The target is a Nocardia protein annotated as the beta subunit of DNA-directed RNA polymerase, and its sequence may represent a single domain. The site bound by the nanobody studied here spans a helix and the neighbouring strands and loops.

Target sequence: MNRERGDVPAGGGGAPEAWGMIYRRAFGLDAHVQPGSGRLVVRGGKTLAALTMPSALGARVRGRLVDKSGSAGPIIAHPRSMWWTFLTLPADADLTDPLLHAEMFRHYVDIAGVNAEIALPSPGSLQSDVYRLWTDAPIGDHRPLAGDVLTAVRECVAAQRVR

Starting nanobody: QLQLVESGGGLVQAGGSLRLSCTASGSTLKMGWFRQGPGKEREFVASIWRLSGSIYYADSVKGRFTISRDNAKNTLYLQMNSLKSEDTAVYYCAAISRDSSGQLNLHWGKGTRVTVSS

Predicted structure:
């Protein structure tokens, strides 16, 4: 049993570690505090990959996913840099394919797969002042398929070019 | 207009090493290396986020190639070790920047040729 305030252990207490436990228990995101930066991160793997894209494209992609399946998240906004990150199940796509990476780079889409560290929101931040916040919070361990998100990206890009 | 200048290409024997450099004329959000072999489409090699340092490699180069960045010099590097004939290609530096209107722009260098002889 950890000691109370008078004997607070050295190192990392506070909001990020507390949220790490919440993410693990409630959302199946095995998060930890990244050494050096203090950021709350989760590692990509068989059940998790991140697709990061400009917020304008992300909003259109989200709309297509909601229209098709009723949900799009989890989605992280990066409001200062105007990026959105989709947390996905990568089982239906080869996210190591160099042709896919070349295609997605051209659409400003970043693919963070196996062993990539993915930064998660910390609690209690004001929306205008935060590095990361949930646009669409996790619901259990649900995540859209990476292939569905990639298809939505391609559809959104194609619709823009036809105009 | 962002400019990207690659250097370091050349002829090297299989098993050898080369280091490619790419200097950007201004700030970038993300930089990467791509390559195009004879008769092939341009393919991804490696990329790095400017601020986070997040790195990804194509499977064909993992363990042999190392991407790195010197933010003070706006320079991207690709250390290529244990080179194979299938690594023969023109290597392109690519960068994403945000212009004054907030628009994202993709920039390509002119490329540097790497030839790996057997």

Both chains are numbered sequentially, without an antibody numbering scheme. Every structure and binding outcome described here is computed rather than measured.

Initially, binder K30, F34, A94, I96 and L106 surround F105 on the target helix, and K30 forms a salt bridge with target D110. Nearby, binder W49 and L104 lie against target W83, with L104 also reaching target P54 and Y108.

## Variant 1: K30F+R98G

With K30F+R98G, predicted binding is far weaker, and the starting design is retained. The mutations remove the salt bridge to target D110 and the arginine that hydrogen-bonds to the backbone of target S81. The variant cannot be placed reliably on the target, so crowding by phenylalanine and loosening of CDR3 by glycine remain only possible causes.

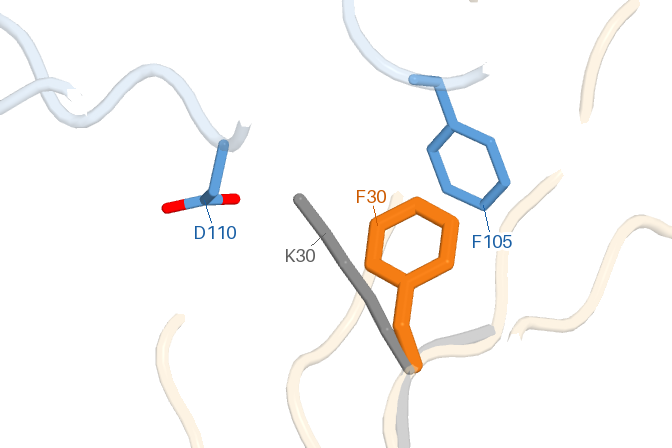
K30F is laid onto the earlier design's pose, with the old side chain gray, the new one orange and target F105 and D110 blue. In every panel, a dashed line is a polar contact in that particular model; the text counts only contacts that most of the models share.

## Variant 2: S52T

S52T, in CDR2, improves predicted binding and is carried forward. Neither serine nor threonine makes a consistent target contact here, but binder W49 gains one with target T52. The added methyl group may act indirectly by adjusting the loop.

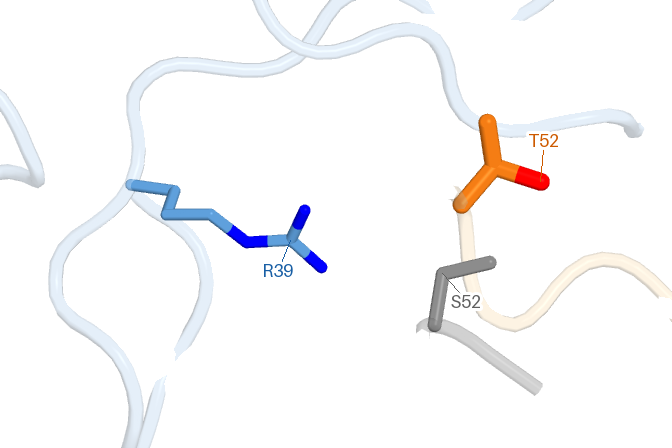
S52T is shown with target R39.

## Variant 3: L51H

The L51H variant is expected to be a weaker binder and is set aside. Leucine in this CDR2 position rests against target W83, whereas histidine finds no stable partner. The more polar ring probably suits the tryptophan surface less well.

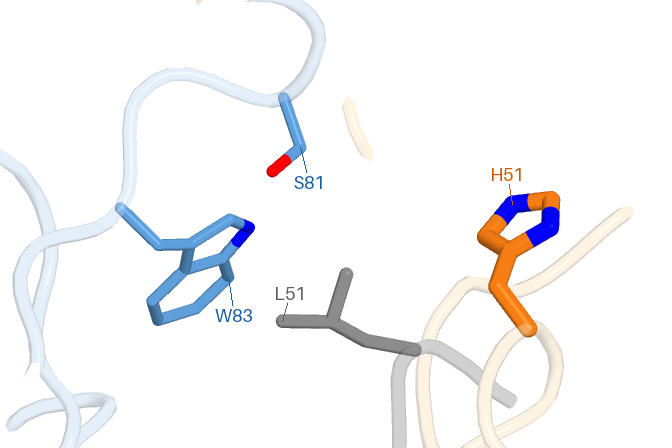
L51H is shown with target S81 and W83.

## Variant 4: R98Y

R98Y reduces predicted binding, so arginine stays. Tyrosine still hydrogen-bonds to the backbone of target S81, but binder L106 loses contact with target Y108 while binder F44 gains target A102. A small shift across the interface may be responsible, since preserving the hydrogen bond is not enough.

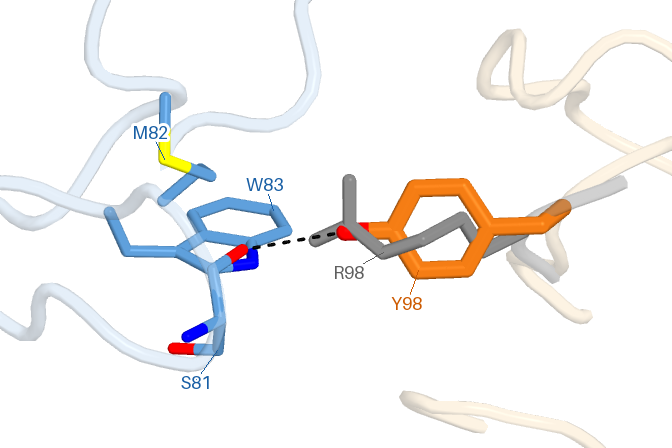
R98Y is shown with target S81, M82 and W83.

## Variant 5: N105Q

Predicted binding is essentially unchanged by N105Q, which is not kept. Both amides only graze target Y108, so lengthening this CDR3 side chain apparently offers little.

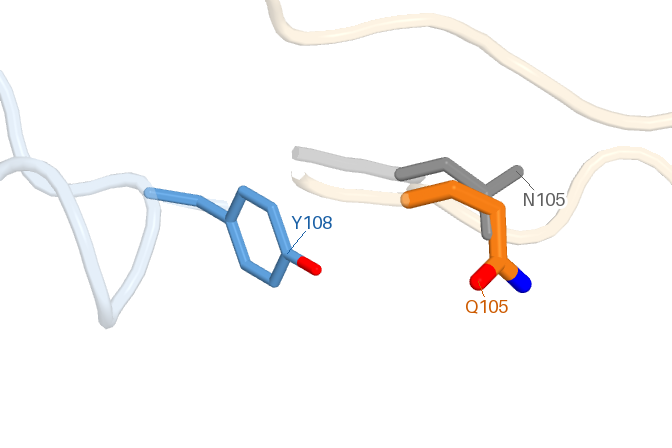
N105Q is shown with target Y108.

## Variant 6: Q103E

Q103E leaves the modelled interaction about as strong as before and is not adopted. Neither residue engages the target consistently, which probably explains why a negative charge is tolerated at this point in CDR3.

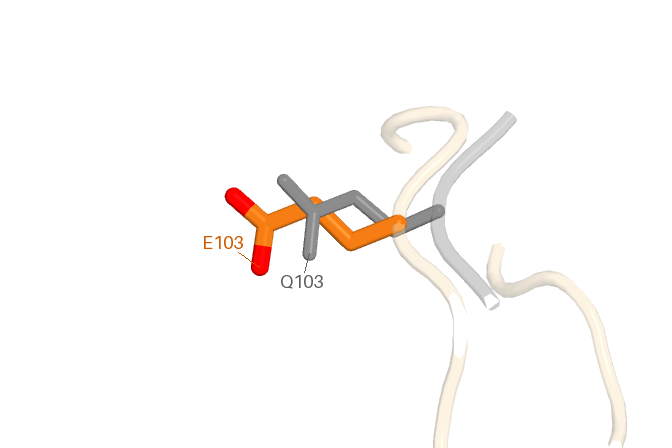
Q103E is shown with no target residue near enough to draw.

## Variant 7: Y56Q

The modelled interaction gets stronger with Y56Q, which joins S52T in the best design so far. At the edge of CDR2, tyrosine lies against target H101. Glutamine instead hydrogen-bonds to target D110 and the backbone of target I111. In this background, the bonds made by its flexible amide appear to outweigh the lost aromatic contact.

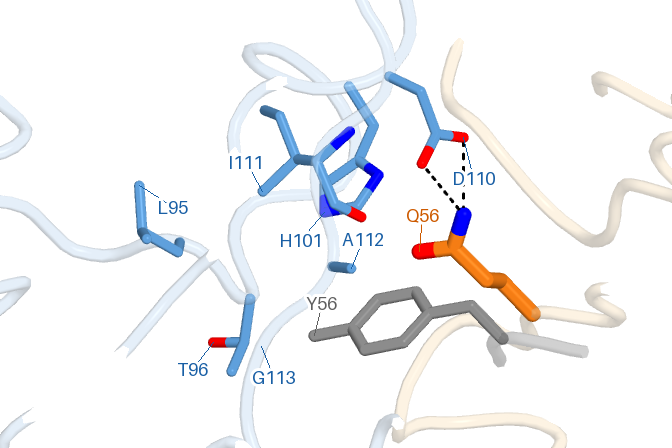
Y56Q is shown with target residues including H101, D110 and I111.

## Variant 8: K30A+Q56Y

K30A+Q56Y produces little change in predicted binding, so K30 and Q56 remain. Alanine gives up the salt bridge to target D110 but still touches target F105. Tyrosine trades the glutamine's hydrogen bonds for one to the backbone of target T96, and contacts target T96 and H101.

Elsewhere, binder S47 and W49 gain target F105 and binder F44 gains target A102. Binder E43 loses its contact with target P98, F44 its backbone hydrogen bond to that proline, and W49 its contact with target T52. These gains and losses may roughly cancel.

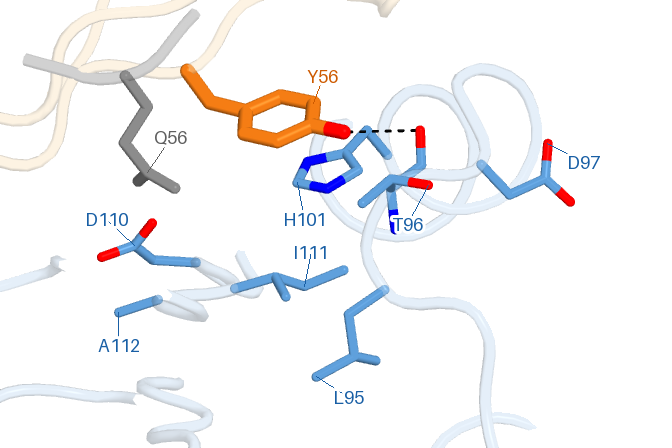
Q56Y is shown with target residues including T96, H101, D110 and I111.

## Variant 9: L51W+L104I

Predicted binding is weaker for L51W+L104I, and both leucines are retained. Tryptophan reaches target H78 and S81 as well as W83. Isoleucine preserves the contacts with target P54, W83 and Y108, including the backbone hydrogen bond to Y108. Apart from binder D59 losing target T96, the contacts offer little explanation, and neither mutation can be singled out.

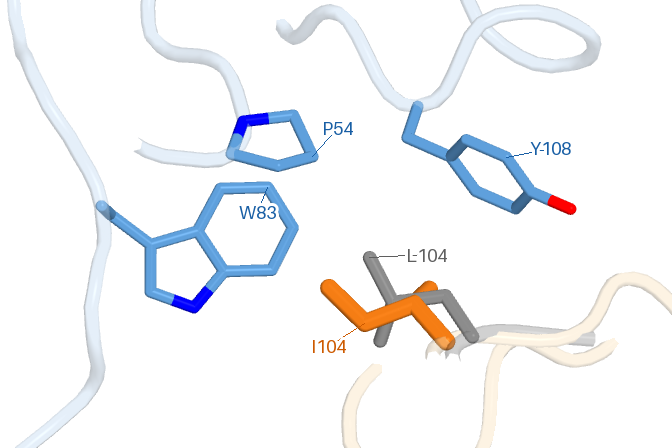
L104I is shown with target P54, W83 and Y108.

## Variant 10: L51K+L106G

The L51K+L106G variant is expected to be a far weaker binder and is discarded. It replaces one leucine that covers target W83 and another, in CDR3, that spans target F105, R106 and Y108. No reliable arrangement of the complex emerges. Losing hydrophobic cover in both places is a plausible cause, as lysine brings a charge and glycine has no side chain.

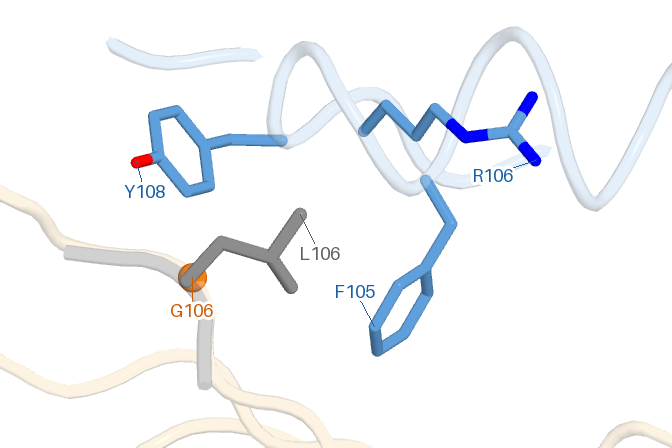
L106G is shown with target F105, R106 and Y108.

## Variant 11: L29E+K30A

With L29E+K30A in CDR1, predicted binding is stronger, and both mutations enter the best design so far. Glutamate lies against target W83, which leucine only brushes. Alanine keeps the contact with target F105 and forfeits the salt bridge.

Binder W49 leaves target T52 and gains target F105, Y108 and V109, suggesting that the smaller residue at position 30 lets it settle onto this hydrophobic patch. Meanwhile, binder Q56 loses its hydrogen bond to target D110, and binder L106 loses its packing against target Y108. Neither mutation is tested alone, so the gain belongs to the pair.

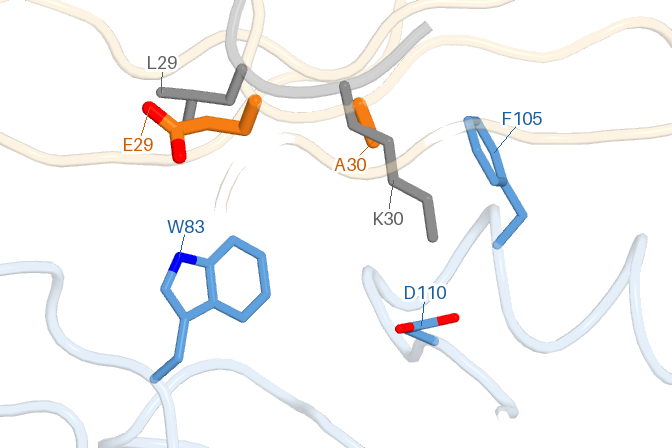
L29E+K30A is shown with target W83, F105 and D110.

## Variant 12: R50S+S54D

R50S+S54D leaves predicted binding about the same and is not carried forward. Binder position 50 has no consistent partner in either form. Serine 54 hydrogen-bonds to target D110, whereas aspartate touches target D110 and A112 and brings like charges together. Binder T52 also loses its hydrogen bond to D110. The added packing may offset this less favourable polar chemistry.

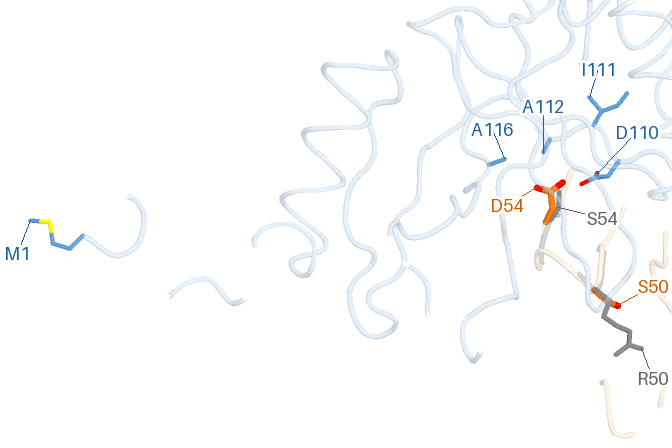
R50S+S54D is shown with target residues including D110 and A112.

## Variant 13: S47F+L104W

The modelled interaction gets much weaker with S47F+L104W, and neither mutation is kept. Phenylalanine adds target H101 to the serine's contact with target F105, and tryptophan retains the leucine's contacts with target P54, W83 and Y108. Binder A30, however, loses target F105. Larger rings may crowd an already filled interface, although the contacts alone do not explain so large a decline.

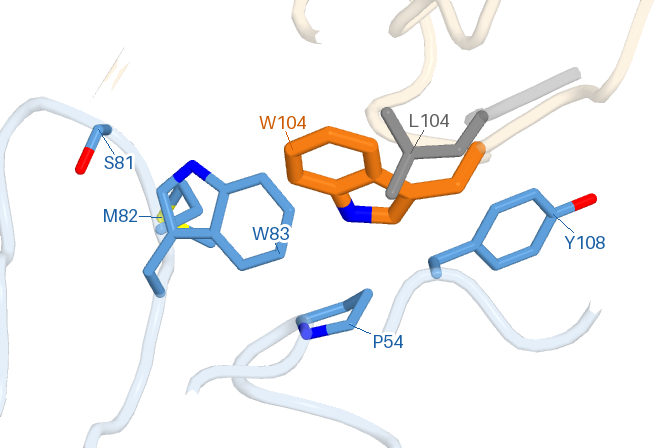
L104W is shown with target residues including P54, W83 and Y108.

## Variant 14: R50Q+Q56Y

Predicted binding is improved by R50Q+Q56Y, making this the best design so far. Neither residue at binder position 50 holds a target contact. Glutamine 56, now without its earlier hydrogen bonds, only skims target H101, I111 and nearby residues, while tyrosine rests against H101. The preference at position 56 may therefore depend on its surroundings, though removing the charge at position 50 could also contribute.

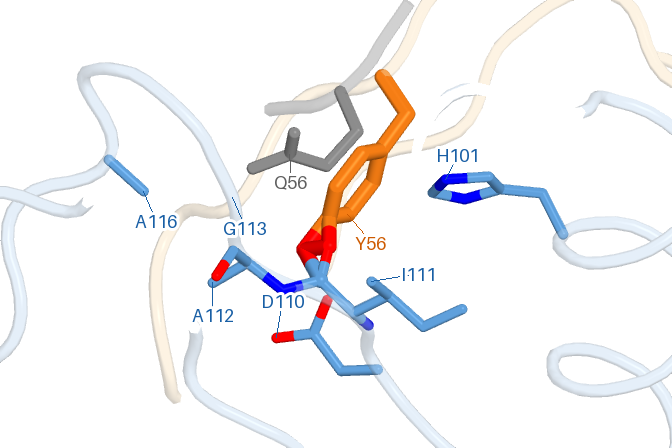
Q56Y is shown with target residues including H101, D110 and I111.

## Variant 15: L106Q

L106Q weakens predicted binding, so leucine stays. Glutamine hydrogen-bonds to the backbone of target F105 and R106 and contacts target R106 and Y108, but neither it nor binder A30 now packs against F105. The new polar bonds seem a poor exchange for nonpolar cover of that ring.

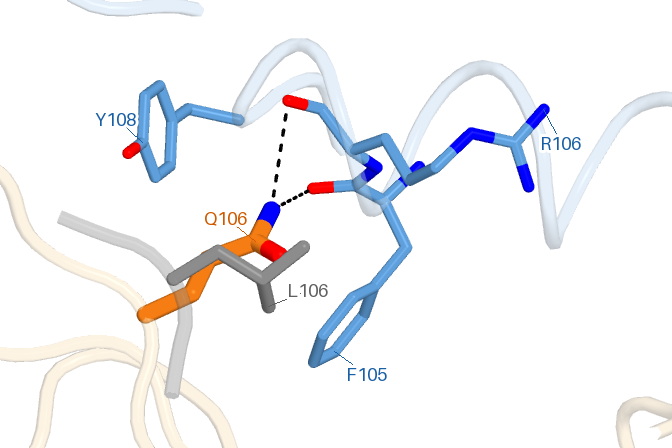
L106Q is shown with target F105, R106 and Y108.

## The best design and the target's preferences

Variant 14 is the best design overall and is expected to be a far stronger binder than the start, with a confidently modelled interface. It carries L29E+K30A+R50Q+S52T, with position 56 returned to tyrosine.

Final nanobody: QLQLVESGGGLVQAGGSLRLSCTASGSTEAMGWFRQGPGKEREFVASIWQLTGSIYYADSVKGRFTISRDNAKNTLYLQMNSLKSEDTAVYYCAAISRDSSGQLNLHWGKGTRVTVSS

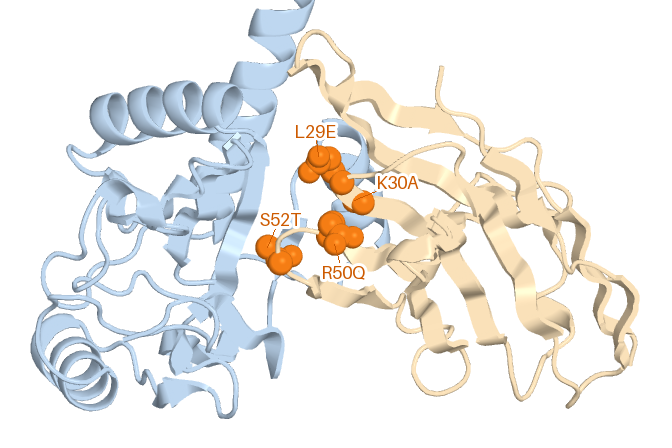
The final complex is shown with the target pale blue, the binder pale orange and the side chains that differ from the start as orange spheres.

The predictions favour a closely fitted hydrophobic surface over target F105, W83 and Y108. Binder A30, F34, S47, A94, I96 and L106 enclose F105, binder L51 and L104 cover W83, and binder W49 spans all three rings. Aromatic binder residues F44, Y56 and W108 extend the interface along the target helix, although glutamine is preferred at position 56 in the background where it forms hydrogen bonds.

Around this core, the favoured design pairs a small residue at position 30 with E29, which hydrogen-bonds to target W83. Binder T52 and S54, both small and polar, hydrogen-bond to target D110 with no salt bridge required, and binder R98 reaches the backbone of target S81. Binder positions 50, 103 and 105 tolerate the polar replacements tried.

The predictions argue against polar residues at binder positions 51 and 106, and against replacing R98. They also disfavour the bulkier combinations S47F+L104W and L51W+L104I, in which larger side chains reach more of the target yet predicted binding falls.